Designing an antibody Fv against a Chloracidobacterium response regulator

The target is the response regulator containing CheY-like receiver, AAA-type ATPase, and DNA-binding domains, from Chloracidobacterium.

Target sequence, possibly only part of the protein: MGRLPNTPPRILVIDDNQDVLDLLRDELTAEGYEVETAADGLAGLRALKRSKPDLVIIDIMMPHISGPAVMTLIGEKEHYRELRDVPMIIISAQSNIEYVREEGLPLGESDYLIKPIDFDRLHQLIRQKLAQPRTETPSQPDAAQTAGV

Starting Fv, numbered sequentially along each chain: VH: DVQLQESGPSLVKPSQTLSLTCSVTGDSIDDDAWSWIRKFPGNRLEYMGYVIEEGFSKYNPSLKSRISITRDTSKNQYYLDLNSVTTEDTATYYCANLYQNYWGQGTLVTVSA VL: DIVLTQSPATLSVTPGNSVSLSCRASQSVDNKLHWYQQKSHESPRLLIKAASTLMSGIPSRFSGSGSGTDFTLSINSVETEDFGMYFCQQDYKFPATFGGGTKLEIK

All structures and outcomes here reflect a computer model's view of the interface, and none comes from a laboratory measurement.

Variant 1. The starting design, our first parent, receives Y to R at heavy-chain position 99 and D to E at light-chain position 91. The tyrosine hydrogen-bonds to target D40 and H64 and touches L42, while the aspartate rests against target P63. By the model, the variant is far more likely to bind, and it becomes the parent. Heavy-chain R99 forms a salt bridge with target D40 and still touches L42 and H64, despite the like charge of R46 nearby. The longer light-chain E91 adds a hydrogen bond to target H64. Either gain could be responsible.

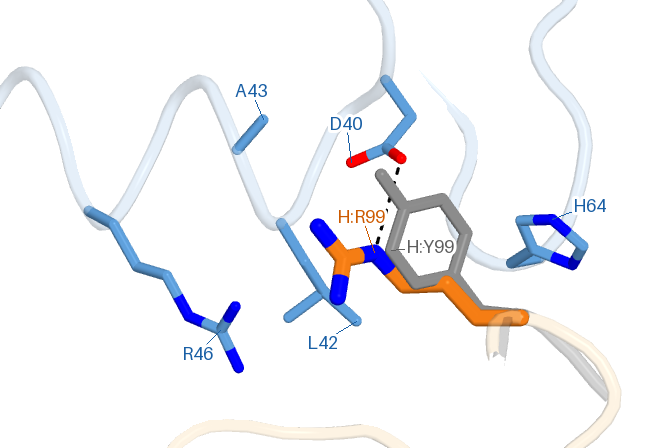
Y to R at heavy-chain position 99, with the old side chain gray, the new one orange, and target D40, L42, R46 and H64 blue. These views use one predicted model apiece and draw its polar contacts as dashes; the description keeps to bonds found in a majority of the models.

Variant 2. The substitution is E to M at heavy-chain position 53, where the glutamate touches target L73 and K77 and hydrogen-bonds to H79. The result is a better predicted binder and the new parent. Methionine lies against target L45 and Y80, while heavy-chain E54 picks up contacts with target K77, H79 and Y80. A flexible, nonpolar chain probably suits this partly hydrophobic surface better than a carboxylate.

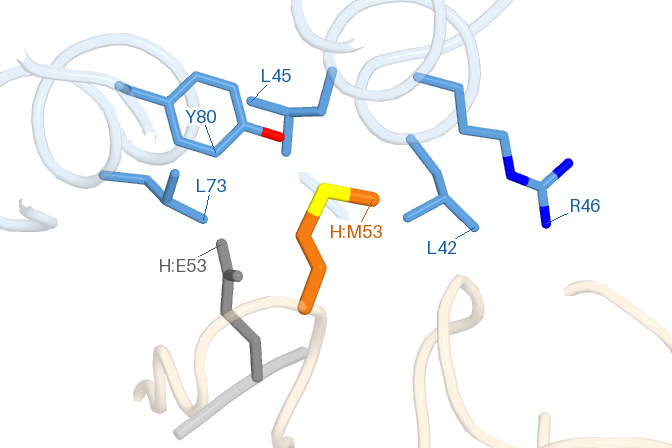
E to M at heavy-chain position 53, with the old binder overlaid on the new pose, near target L45, L73 and Y80.

Variant 3. The heavy chain takes E to T at position 54 and R to E at position 99. E54 touches target K77, H79 and Y80, and R99 pairs with target D40. The predicted effect is strongly negative, and the parent stays. The model cannot place this variant reliably, so its contacts are unknown. Repulsion between the new glutamate and target D40 is plausible, though shortening residue 54 may also matter.

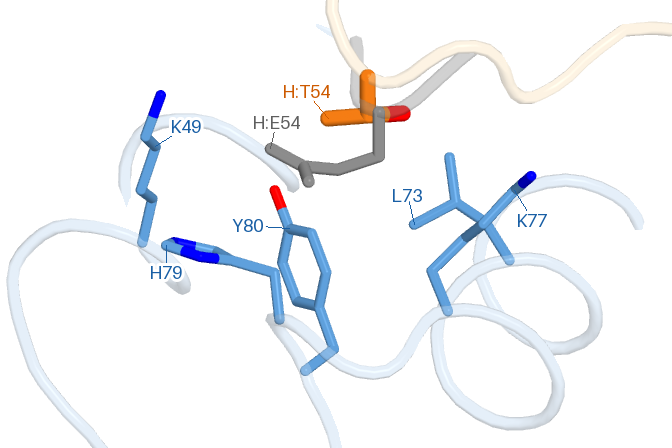
E to T at heavy-chain position 54, overlaid on the parent's pose, near target K77, H79 and Y80.

Variant 4. Heavy-chain M53, which lies against target L45 and Y80, is the site of an M to F substitution. The variant underperforms badly in silico and is dropped. Phenylalanine touches target H79 instead, and heavy-chain E54 loses its side-chain contacts with target K77, H79 and Y80. Hydrophobicity alone seems insufficient here: a rigid ring probably cannot settle where methionine does.

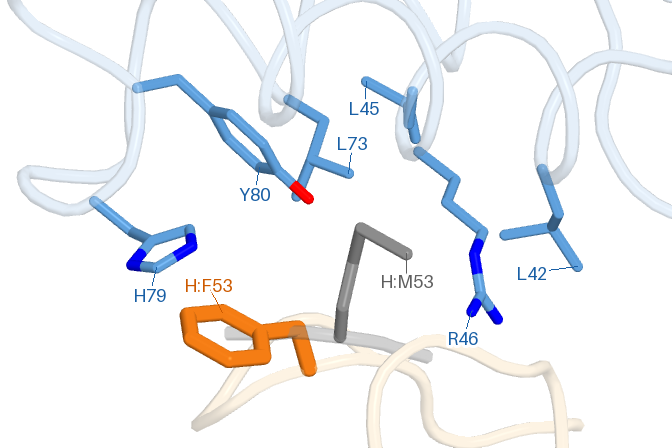
M to F at heavy-chain position 53, among target L45, H79 and Y80.

Variant 5. This pairs Y to F at heavy-chain position 50 with R to L at heavy-chain position 99. The tyrosine touches target I65, and the arginine bridges to target D40. The pair is computed to be highly unfavorable and is not kept. Phenylalanine still meets target I65, and leucine still meets L42 and H64, but the salt bridge is gone. That loss is the likeliest cause, although the missing hydroxyl is not tested separately.

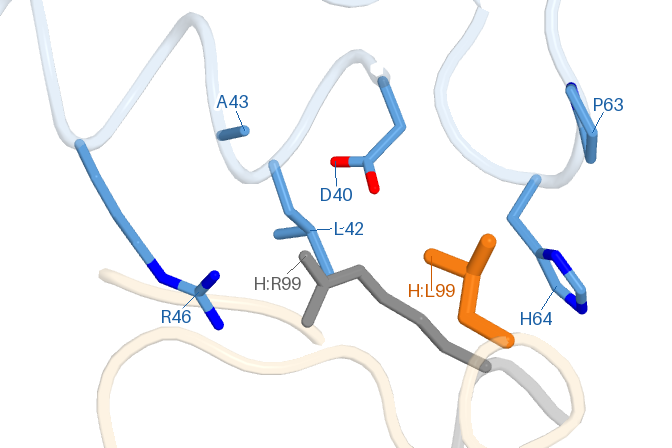
R to L at heavy-chain position 99, beside target D40, L42 and H64.

Variant 6. The heavy chain receives I to L at position 52 and G to P at position 55. I52 sits against target I65 and L73, while G55 only grazes target K77. A much poorer predicted binder results, leaving the parent in place. With no dependable pose, there are no contacts to explain it. Proline may forbid a backbone turn that glycine allows, or leucine's different branching may fit poorly.

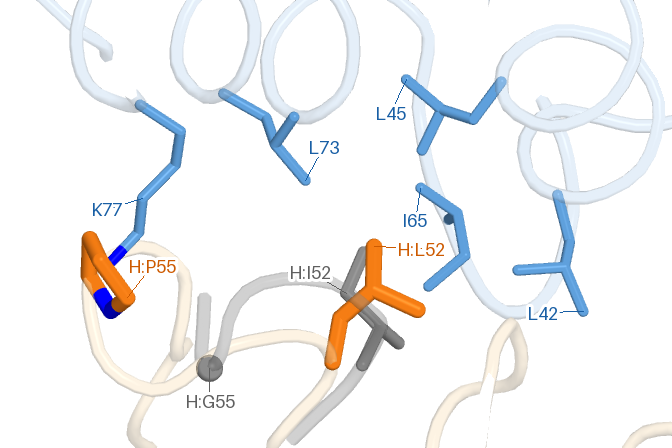
I to L at heavy-chain position 52 and G to P at position 55, overlaid on the parent's pose, near target I65, L73 and K77.

Variant 7. Here I to F at heavy-chain position 52 accompanies Y to N at light-chain position 92. The isoleucine contacts target I65 and L73, and the tyrosine touches target M61 and hydrogen-bonds to N96. The variant is less likely to bind, by the model, and is set aside. Phenylalanine extends to target L42 and L45, but asparagine hardly reaches M61. Heavy-chain R99 loses its salt bridge to target D40, and heavy-chain D31 its bonds to target R46 and K49. The larger ring may gain surface at the expense of these polar pairs.

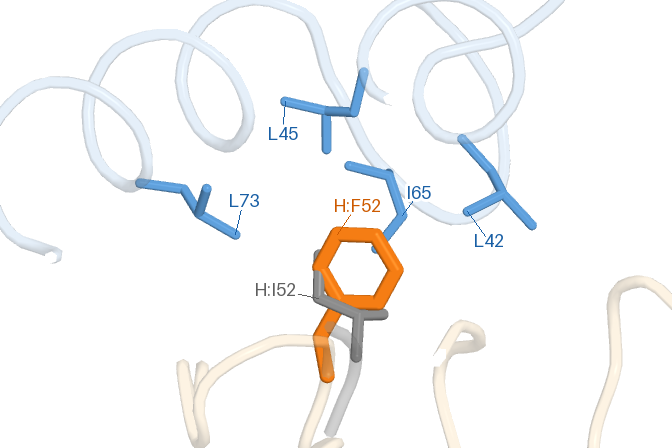
I to F at heavy-chain position 52, among target L42, L45, I65 and L73.

Variant 8. The single substitution is L to Y at heavy-chain position 98, where leucine makes only glancing contact with target H64. Its predicted effect is large and negative, so the parent stands. Tyrosine touches target D40, L42, H64 and I65 and hydrogen-bonds to the P63 backbone, while heavy-chain R99 loses contact with target L42 and H64. The new residue appears to compete for the arginine's site, which shows why added contacts need not help.

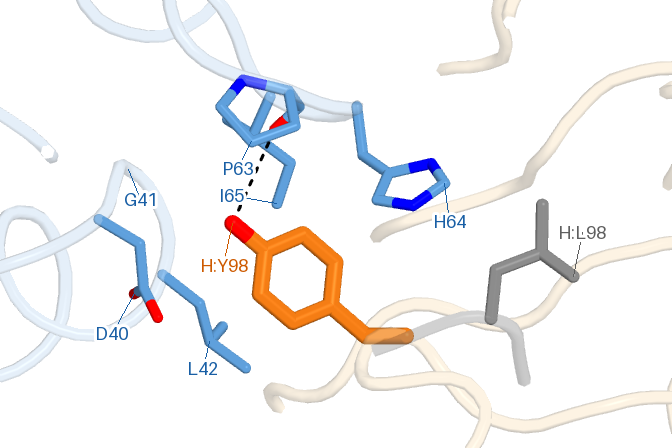
L to Y at heavy-chain position 98, near target D40, L42, P63, H64 and I65.

Variant 9. The substitutions are F to D at heavy-chain position 56 and Y to G at light-chain position 92. The phenylalanine lies along target T72, L73 and K77, and the tyrosine contacts target M61 and N96. This variant outperforms the parent in silico and replaces it. Aspartate still touches target L73 and K77 and adds a hydrogen bond to H79, while glycine makes little contact. Heavy-chain M53 now reaches target L42, R46 and K49, though heavy-chain D31 loses its salt bridge to K49. Removing the rings may let the Fv seat differently, but neither substitution can be credited alone.

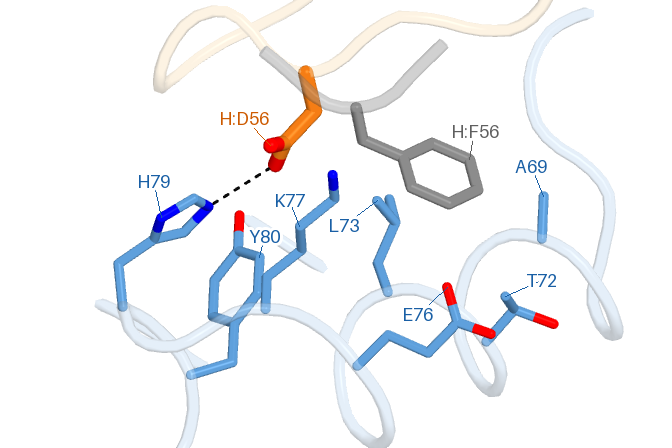
F to D at heavy-chain position 56, beside target L73, K77 and H79.

Variant 10. L to F at heavy-chain position 98 comes with S to A at light-chain position 28. The old residues only brush target H64 and M61, respectively. Predicted binding is essentially unchanged, and the parent is retained. Both new residues remain marginal, and light-chain E91 gains a hydrogen bond to the backbone of target H64. Since phenylalanine is tolerated here, the tyrosine in variant 8 was perhaps drawn into the arginine's site by its hydroxyl.

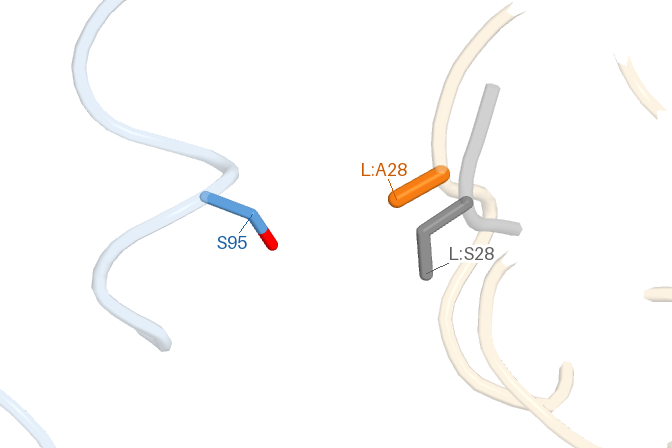
S to A at light-chain position 28, near target S95.

Variant 11. This combines R to Y at heavy-chain position 99 with G to M at light-chain position 92. The arginine pairs with target D40, and the glycine skims target M61 and Y99. The combination is computed to be very unfavorable and is discarded. The restored tyrosine hydrogen-bonds to the backbone of target P63 and I65, and methionine takes up contact with target M61 as light-chain D30 loses it. Neutral hydrogen bonds may be a poor exchange for the salt bridge, although crowding by methionine could contribute.

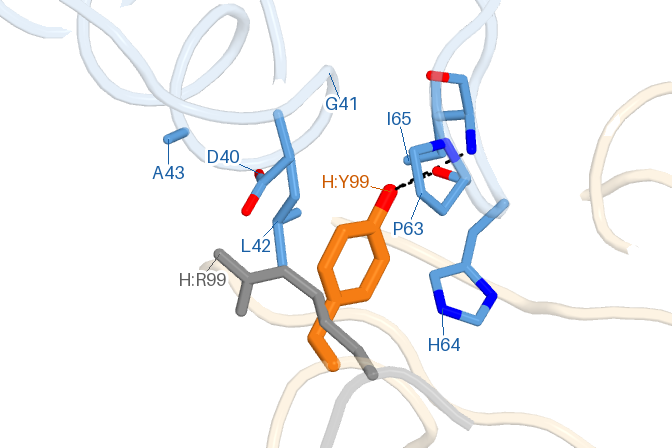
R to Y at heavy-chain position 99, among target D40, L42, P63, H64 and I65.

Variant 12. At heavy-chain position 33, which makes faint contact with target L42, the substitution is A to L. The predicted effect is about neutral, and the parent carries on. Leucine reaches target H64 and I65, but the salt bridge from heavy-chain K58 to target E103 disappears, as does the backbone hydrogen bond from light-chain F94 to target Y99. Gains and losses may roughly cancel.

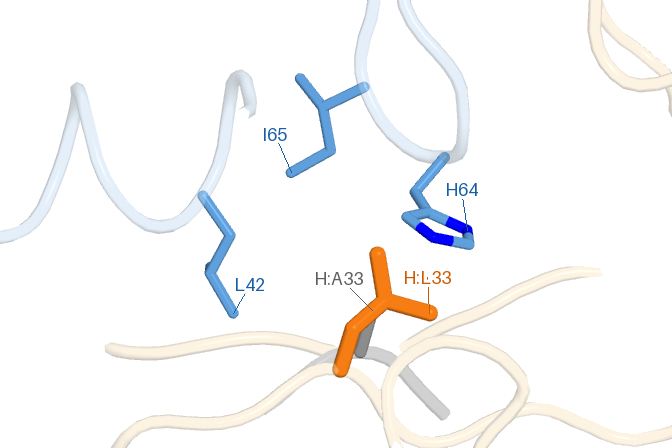
A to L at heavy-chain position 33, near target L42, H64 and I65.

Variant 13. The light chain takes K to W at position 93 and F to V at position 94. K93 touches target Y99 and forms a salt bridge with E102, while F94 bonds to target Y99 through a backbone hydrogen bond. The variant is a poorer predicted binder and is not adopted. Tryptophan spreads over target I60, M61, N96, Y99 and V100, and valine meets the target's terminal V149. The salt bridges to target E102 and E103 both vanish, and the added nonpolar contact apparently does not compensate.

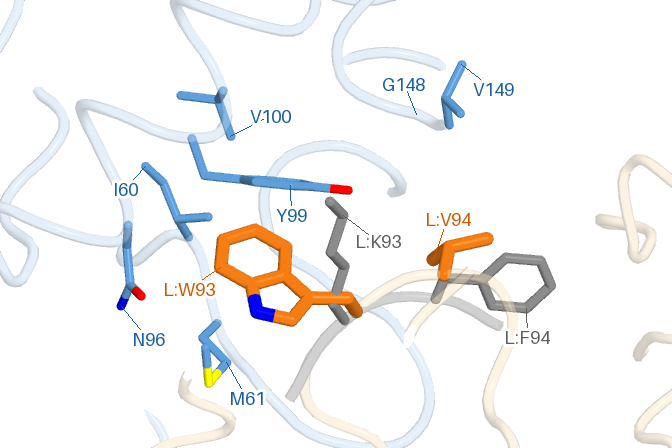
K to W at light-chain position 93 and F to V at position 94, with target M61, N96, Y99 and V149.

Variant 14. D to L at heavy-chain position 56 is paired with F to Y at light-chain position 94. The aspartate touches target L73 and K77 and hydrogen-bonds to H79, and the phenylalanine has its backbone bond to target Y99. By the model, binding becomes much less likely, so the parent remains. Leucine keeps only target L73, and the new tyrosine scarcely meets target Y99. Losing a polar partner for target K77 and H79 may be costly, but the light-chain substitution could share the blame.

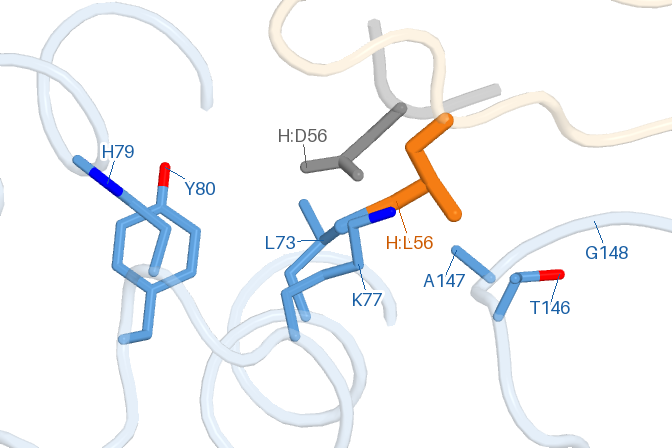
D to L at heavy-chain position 56, beside target L73, K77 and H79.

Variant 15. The heavy chain receives D to Y at position 56 and R to G at position 99, whose old residues bond to target H79 and D40, respectively. In silico the variant underperforms by a wide margin, and it is dropped. Tyrosine lies along target T72, L73 and K77, much as phenylalanine once did, and glycine merely grazes H64. Heavy-chain M53 also loses target L42 and R46. The missing arginine probably matters most, since earlier parents tolerate a ring at position 56.

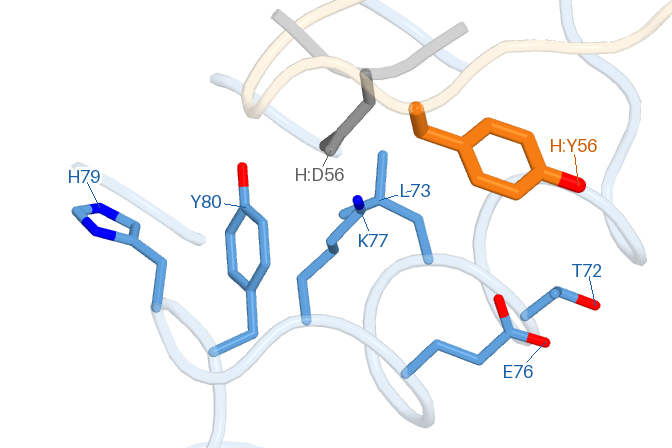
D to Y at heavy-chain position 56, near target T72, L73, K77 and H79.

Variant 16. The heavy chain takes D to Q at position 31 and L to T at position 98. D31 has a backbone hydrogen bond to target R46, and L98 lightly brushes target H64. The variant is about as likely to bind as the parent, by the model, and the parent is kept. Both contacts persist, though light-chain F94 loses its bond to target Y99. Neither old side chain seems to contribute much in this pose.

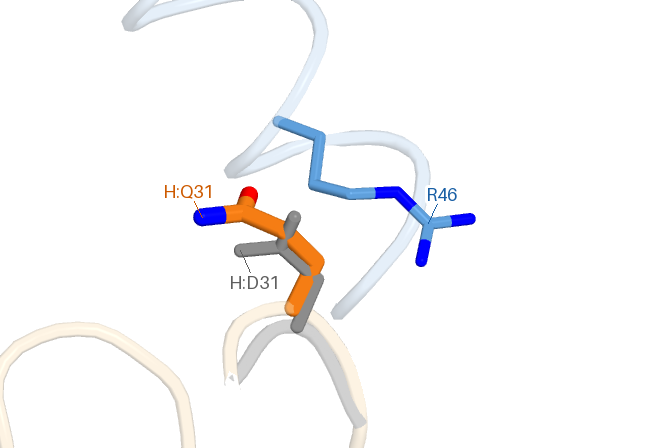
D to Q at heavy-chain position 31, beside target R46.

The best design overall is variant 9, a far better predicted binder than the start, with a confidently modelled interface. It carries heavy-chain M53, D56 and R99 and light-chain E91 and G92.

Final sequence: VH: DVQLQESGPSLVKPSQTLSLTCSVTGDSIDDDAWSWIRKFPGNRLEYMGYVIMEGDSKYNPSLKSRISITRDTSKNQYYLDLNSVTTEDTATYYCANLRQNYWGQGTLVTVSA VL: DIVLTQSPATLSVTPGNSVSLSCRASQSVDNKLHWYQQKSHESPRLLIKAASTLMSGIPSRFSGSGSGTDFTLSINSVETEDFGMYFCQQEGKFPATFGGGTKLEIK

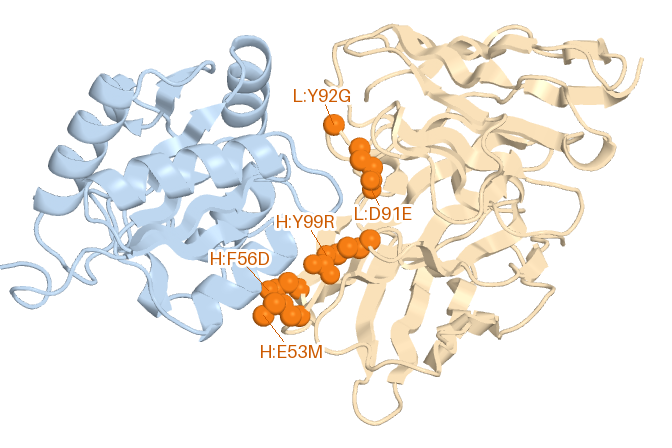
The final complex, with the target pale blue, the binder pale orange and the side chains that differ from the start as orange spheres.

The predictions favor arginine at heavy-chain position 99, paired with target D40 and lying against L42 and H64. Every variant that replaces it fares far worse, although each also carries a second substitution. The clearest isolated preference is at heavy-chain position 53, where flexible methionine beside target L45 is favored over both glutamate and phenylalanine. Heavy-chain Y50 and I52 cover target I65, and the model prefers designs with an acidic rim: heavy-chain E54 facing target K49, D56 facing H79, and a lysine at heavy-chain position 58 answering target E103 beyond them.

On the light chain, the favored design has E91 bonded to target H64, glycine at position 92, and lysines at positions 32 and 93 opposite target D16 and E102, though none of these is tested alone. Heavy-chain positions 31, 33 and 98 and light-chain position 28 tolerate some change without predicted gain.

The predictions argue against phenylalanine at heavy-chain position 53 and tyrosine at position 98. With less certainty, they disfavor proline at heavy-chain position 55, leucine at position 56, and large rings at heavy-chain position 52 or light-chain position 93. Overall, they favor a closely fitting nonpolar patch with well-matched charges around it, and disfavor extra bulk that displaces those charge pairs.